The target is NAD kinase (nadK) from Syntrophomonas wolfei subsp. wolfei.

Target sequence (residues unprefixed): MKIILVNNRFKENTEKKAQEIAGQLSALNVEVIIDNGLDEPYAGTVDFIMVLGGDGTMLRAARRYGQRAIPVLGVNMGTVGFLSNIEINELAEYLPLILREEYSLEARMMLEVAVFQQQSLLTRVFCLNELLLRSNSPRMLSFALEISGQKLEPYRGDGLIVSTTTGSTAYSLSAGGPIADPQLDAFIVTPVASHIINKRPLVVSPEREISLHLLEEREAIIGIDGQIKMDFGAENRVLIKRAPHPLLMVNLKAKPFFTSIDRSLQRQ

Starting antibody Fv (heavy chain H:, light chain L:, each numbered sequentially): VH: EVQLVQSGAEVKKPGASVKVSCKASGYTFTDYAIHWVRQAPGQGLEWIGGINTYTGDTYYRRKFQGRVTMTADTSTSTVYMELSSLRSEDTAVYYCARDESYYDWLSGTFDYWGQGTLVTVSS VL: DVQVTQSPSSLSASVGDRVTITCRSSQSLVYSEGNTYLSWYLHKPGKAPQLLIYDVSNRFSGVPDRFSGSGSGTDFTLTISSLQPEDFATYYCLQATHFPLTFGQGTKVEIK

This is the structural model for those sequences.
Amino acid sequence: MKIILVNNRFKENTEKKAQEIAGQLSALNVEVIIDNGLDEPYAGTVDFIMVLGGDGTMLRAARRYGQRAIPVLGVNMGTVGFLSNIEINELAEYLPLILREEYSLEARMMLEVAVFQQQSLLTRVFCLNELLLRSNSPRMLSFALEISGQKLEPYRGDGLIVSTTTGSTAYSLSAGGPIADPQLDAFIVTPVASHIINKRPLVVSPEREISLHLLEEREAIIGIDGQIKMDFGAENRVLIKRAPHPLLMVNLKAKPFFTSIDRSLQRQ
Amino acid sequence: EVQLVQSGAEVKKPGASVKVSCKASGYTFTDYAIHWVRQAPGQGLEWIGGINTYTGDTYYRRKFQGRVTMTADTSTSTVYMELSSLRSEDTAVYYCARDESYYDWLSGTFDYWGQGTLVTVSS
Amino acid sequence: DVQVTQSPSSLSASVGDRVTITCRSSQSLVYSEGNTYLSWYLHKPGKAPQLLIYDVSNRFSGVPDRFSGSGSGTDFTLTISSLQPEDFATYYCLQATHFPLTFGQGTKVEIK
């Protein structure tokens, strides 16, 4: 059995614990690959992914490995988050269940994001929470949104968020979007500081295709999960679809989503 | 309008503690981490540590570990930095700064800064 | 700790001059998906630092076009294409790819 152990780049703070876990797994004849994000993603076959850290570490793991249909377990290092399943002090208790594959999987929809310059594909990335289009200057954006070829009235404002339901408690919520049950598949389209009256958040079928482009020359940025940033200008277009594969999150311990909503509302 | 407003200057004796506040306004407090950076007289900028205002998680530079505590009060949108066992070399201007990275609160993109708080440690 | 060394430590220049400041890291600053957590700040006495450039080359909102950043891996450059009176300050680079976050020692730009 081969496992990827994903931790954050600040390995001095978590390295000792990651090495302890790697030692425990090695004693059980489990091969461990450590991924702190400083090296290229492991390209070989693996059976399981274990994420040590908060939601930000899970987002990186999802982008790197989410399309491989590998079970991913979030292990909380003592902090609040929406994407962890067990606490670090419970790991020894659950290891036998992990090794015997005695767990369920929860599918979480991902975005496939394709960015073009004119007609040429520049990059394709995957995203667990959201794509953010925003201004990179004091001036607002004027941009077009199309949903499955249907052109909406132009947007004016600071930008737009296209979120999964998993991302509904993140930037989308701060911009006025709804909280969505992460078990649902949907796009949530949330304007950012819109100057157009009656531009409300939209909940859109995951079968739709979403396209964005600028209507005026402006400096803008595409943000992916708040961790990847790309320049975006009048020569660019972005296309957003449901990714081919969901993130397969391991469920060993019931994690009540709805009781944690209070912290999200307090951020308002 | 994003603003970070810090508490006023402090004069302390060696061995004492100081607690500096940083009150945030103009944005959703828990969406952004707050870091602390200091500058001693004639020296460059030095990162002290940061706090994730949503989770309460902290990372401290090793030289401050055990002497620094950062806390966040979401009801007042205020971060506190407490530095104990003060020495004369802790004399510096202390700044709070907002990290713009939402999920990776340690990106080091400090988009807005407080005005600074002079802490003087003298016997 | 990752060492970040700026060059020069100080310089004298006139209004209208092109100014180049380098920042060299003891380790690569490249992270996942090519992210490089390298930023540049301007600092004047009695004022808070101001963000100029983030992620190597991205100008922060409201920063004039005369400021540009470039580089990769371990070697980074801040360029001021035509120095203005308000640009006389100390400049710092900051790396945040590795723990702990470390500033360069600073480059003081003085009027000639």

All structures and binding effects here are computed predictions, not experimental findings.

Is predicted binding increased, decreased or unchanged by L:S32N, in CDR-L1?

Result: Decreased. Asparagine keeps the backbone hydrogen bond with G37 and adds bonds to the L38 and D39 backbones, but gives up serine's hydrogen bond to R64 and contact with R60. The smaller side chain may fit better beside these arginines. The starting antibody remains the working design.

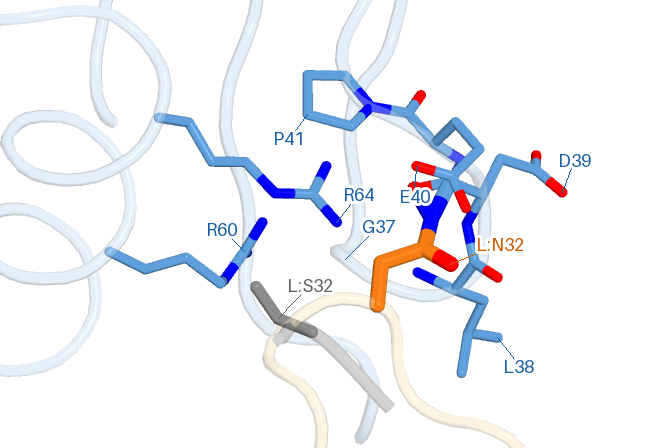
L:S32N, with the old side chain gray, the new one orange, and target residues including G37, D39, R60 and R64 blue. Here and below, any dashes link polar atoms that lie close in one sampled model; only those that persist from model to model count as bonds in the text.

How does H:D99G/H:W105Y, in CDR-H3, stack up against the working design?

Result: Far ahead in predicted binding, and both mutations are carried forward. H:99 makes no steady target contact either way. Neither does H:W105, whereas H:Y105 rests against Q227 and hydrogen-bonds to its backbone. The pose shifts, and H:Y102 takes over from H:Y103 in touching L59 and bonding to N129 and E130. The new tyrosine is a plausible cause, but glycine could also reshape the loop.

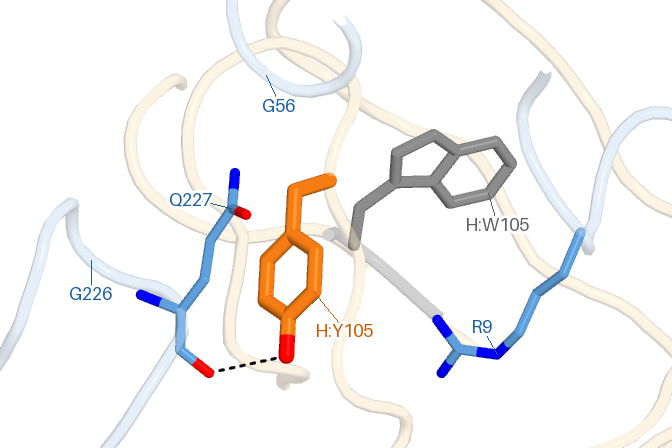
H:W105Y near target G226 and Q227, with the old binder laid onto the new pose.

Does H:Y102I/L:Y54W, in CDR-H3 and the light framework, bind more tightly than the working design?

Result: No, predicted binding is far weaker, and the pair is dropped. H:Y102 lies against L59, Y171, D225 and G226 while bonding to N129 and E130. Isoleucine, lacking both ring and hydroxyl, meets R267 instead in a shifted pose. L:W54 firms up faint contacts with I221 and K229, so losing H:Y102 seems the likelier cause.

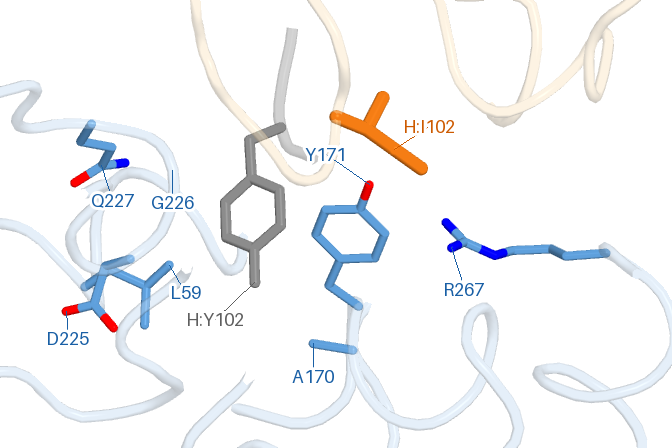
H:Y102I with target L59, Y171, D225, G226 and R267.

How would you classify the effect on binding of H:Y59M/H:Y102H, in CDR-H2 and CDR-H3?

Result: Greatly decreased in the prediction, so neither is kept. Methionine preserves the H:59 contacts with F10 and K11. H:H102 only grazes Y171, without the bonds to N129 and E130, and the pose moves. Its smaller ring probably cannot span the distance that tyrosine does, although this variant does not separate the two mutations.

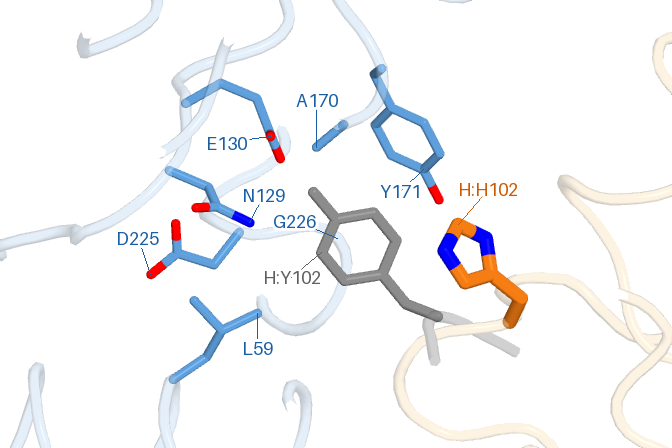
H:Y102H with target L59, N129, E130 and Y171.

Where does H:T30D/H:G99D, in CDR-H1 and CDR-H3, stand against the working design?

Result: Slightly ahead in modelled binding, and it becomes the working design. H:30 only brushes R267 before and after, though aspartate may add some charge attraction. H:99 still has no steady contact, so the contacts do not clearly explain the gain. The return of H:D99 without a net penalty suggests that H:W105Y drove the earlier improvement.

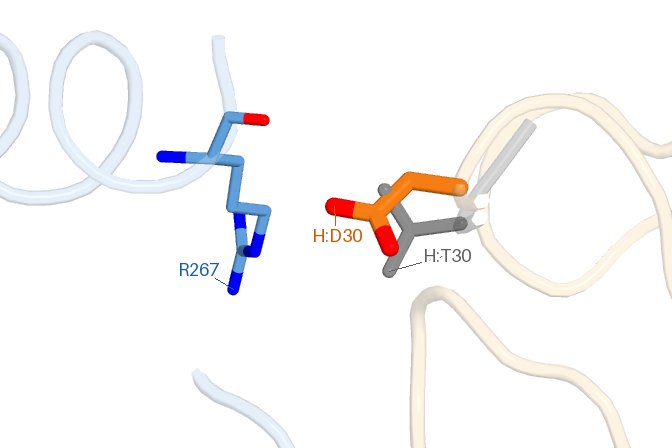
H:T30D beside target R267.

Is binding tighter with H:Y103F/L:N58R/L:L101I, in CDR-H3, CDR-L2 and CDR-L3?

Result: No, predicted binding is essentially unchanged, and the working design stays. H:F103 still meets D55 and A170, suggesting that the hydroxyl is dispensable, and L:I101 still meets F10. L:R58 turns a faint contact with D231 into a salt bridge. Lost contacts, between H:Y102 and Y171 and between L:S32 and R60, may offset it.

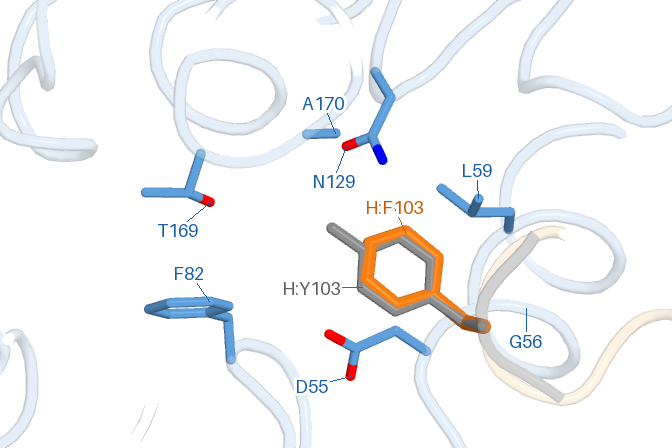
H:Y103F with target D55, L59 and A170.

Does H:Y103F/L:F60L, in CDR-H3 and CDR-L2, increase binding, decrease it or leave it unchanged?

Result: About unchanged in the prediction, and the pair is not adopted. H:F103 retains D55 and A170 and adds L59, a natural partner for a nonpolar ring. L:60 has no steady target contact with either side chain, which may explain its tolerance.

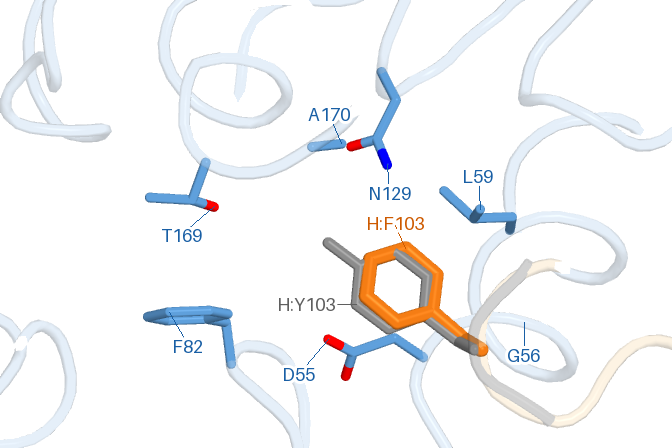
H:Y103F among target D55, L59, N129 and A170.

How does H:Y102L/L:T97W, in CDR-H3 and CDR-L3, compare with the working design?

Result: Far behind in predicted binding, and it is discarded. The variant cannot be placed reliably on the target, so its contacts are unknown. Leucine cannot supply the H:Y102 side-chain bonds to N129 and E130, and bulky tryptophan might disturb the L:T97 backbone bond to R9. Either or both could be responsible.

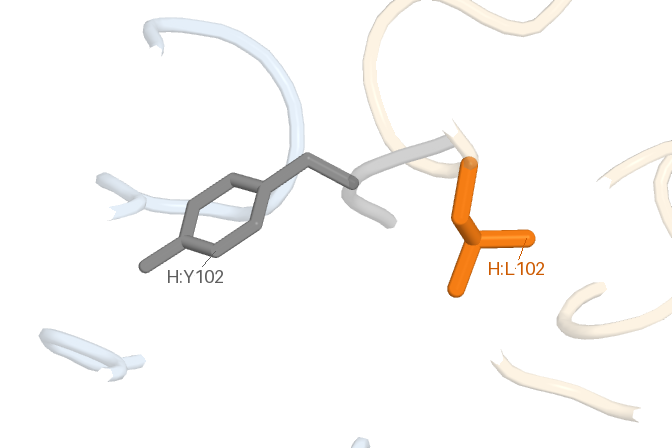
H:Y102L, with the old binder laid onto the new pose and no target residue near enough to draw.

Does L:N58R alone, in CDR-L2, make the antibody bind more tightly?

Result: No, computed binding is essentially unchanged, and the working design stands. Where asparagine only skims D231, the longer arginine forms a salt bridge with it and lies along I221 and K229. However, H:E100 loses its salt bridge to K229, so one charge pair may simply replace another.

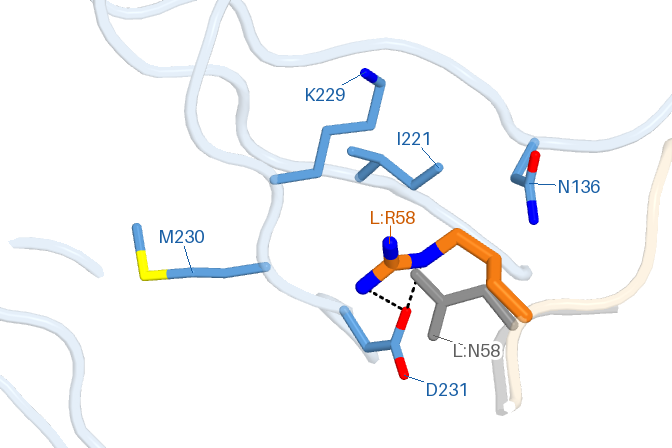
L:N58R with target I221, K229 and D231.

Is binding increased, decreased or unchanged by H:D30T/L:N35K, in CDR-H1 and CDR-L1?

Result: Sharply decreased in the prediction, so both are left out. Local contacts do not explain this: H:30 still brushes R267, and L:35 still bonds to the Q227 backbone. Elsewhere, H:D57 loses its salt bridge with K11, and H:D104 its backbone bond to N8. Perhaps a long, positive lysine near K229 unsettles the fit, though the loss of H:D30 may contribute.

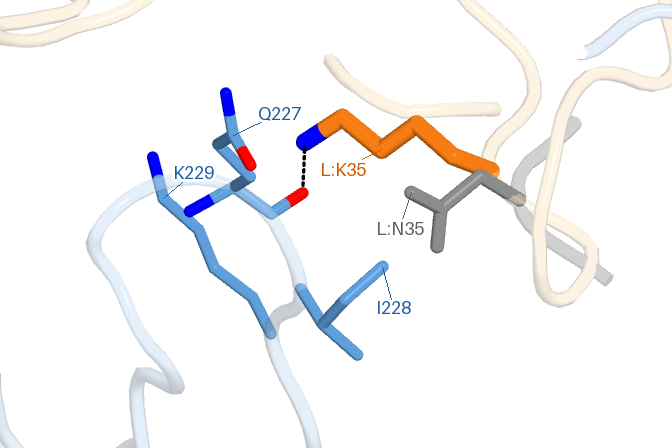
L:N35K with target Q227, I228 and K229.

How does L:N35S/L:N58R, in CDR-L1 and CDR-L2, stack up against the working design?

Result: Ahead in predicted binding, and both are carried forward. L:R58 again engages I221, K229 and D231, while H:E100 loses its salt bridge. L:S35 gives up the bond to Q227 and only lightly touches Q227 and I228. Since L:N58R alone is level, serine appears to make the difference, at least alongside that arginine. No new contact explains this, but a smaller side chain may ease crowding, which would also fit the lysine result.

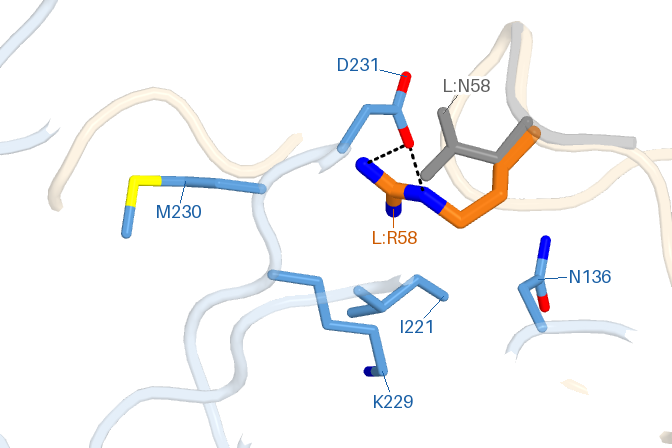
L:N58R among target N136, I221, K229 and D231.

Does H:Y103F/L:F60L/L:T97L, in CDR-H3, CDR-L2 and CDR-L3, bind more tightly than the working design?

Result: No, modelled binding is much weaker, and none is kept. Contacts at H:103 and L:60 do not change, and that pair was neutral earlier, so suspicion falls on L:T97L. Leucine presses against R9 and L38, but the backbone hydrogen bond to R9 disappears, along with CDR-L1 contacts to N36, G37 and R63. Nonpolar bulk seems a poor exchange for that bond.

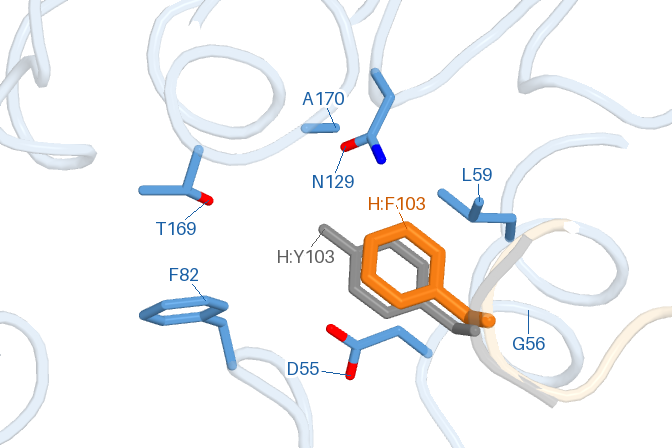
H:Y103F beside target D55, G56 and A170.

How would you classify the effect on binding of H:Y103F/L:F60V/L:L101I, in CDR-H3, CDR-L2 and CDR-L3?

Result: Essentially unchanged in the prediction, so the working design stays. H:F103 keeps D55 and A170, L:V60 has no steady contact, and L:I101 keeps F10. These nonpolar replacements appear to do the same jobs as the originals.

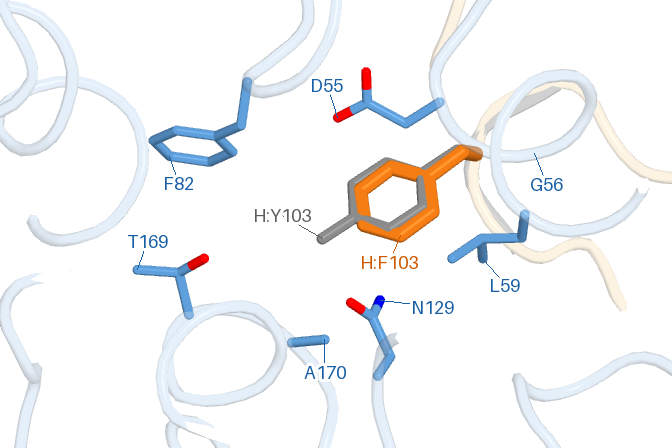
H:Y103F with target D55, F82 and A170.

Where does H:Y103F/L:F60L/L:H98Y, in the same three loops, stand against the working design?

Result: Roughly level in predicted binding, and it is not adopted. Contacts at H:103 and L:60 are as before, and L:Y98 leans on L38 as histidine does, so either ring seems adequate. Elsewhere, a new salt bridge between H:D30 and R267 may balance one lost between L:R59 and E219.

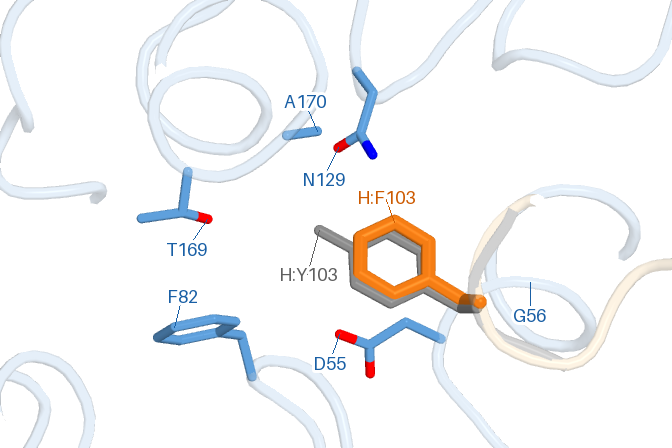
H:Y103F with target D55, T169 and A170.

The best design overall carries H:T30D/H:W105Y/L:N35S/L:N58R. Its interface is modelled with confidence, and it is predicted to bind far better than the starting antibody.

Final sequence: VH: EVQLVQSGAEVKKPGASVKVSCKASGYTFDDYAIHWVRQAPGQGLEWIGGINTYTGDTYYRRKFQGRVTMTADTSTSTVYMELSSLRSEDTAVYYCARDESYYDYLSGTFDYWGQGTLVTVSS VL: DVQVTQSPSSLSASVGDRVTITCRSSQSLVYSEGSTYLSWYLHKPGKAPQLLIYDVSRRFSGVPDRFSGSGSGTDFTLTISSLQPEDFATYYCLQATHFPLTFGQGTKVEIK

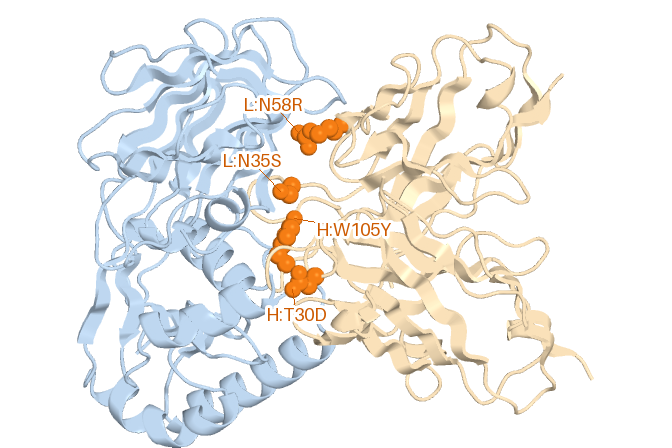
The final complex, with the target pale blue, the binder pale orange and side chains that differ from the start as orange spheres.

The predictions favor an interface built around CDR-H3. They call for tyrosine at H:102, lying among L59, Y171 and G226 and bonding to N129 and E130, and tyrosine at H:105 to reach Q227. In the light chain they favor small polar residues: serine at L:32, serine at L:35 together with arginine at L:58, and threonine at L:97 beside R9. H:D104 bonds around G54 to T57, while H:D57, H:R62, L:E33 and L:R59 pair with opposite charges, although these positions were never varied.

Similar side chains appear interchangeable at H:103, L:60, L:98 and L:101, with no predicted gain. The changes to avoid are asparagine at L:32 and, judging from combined mutations, replacement of H:Y102, lysine at L:35 and bulky nonpolar residues at L:97.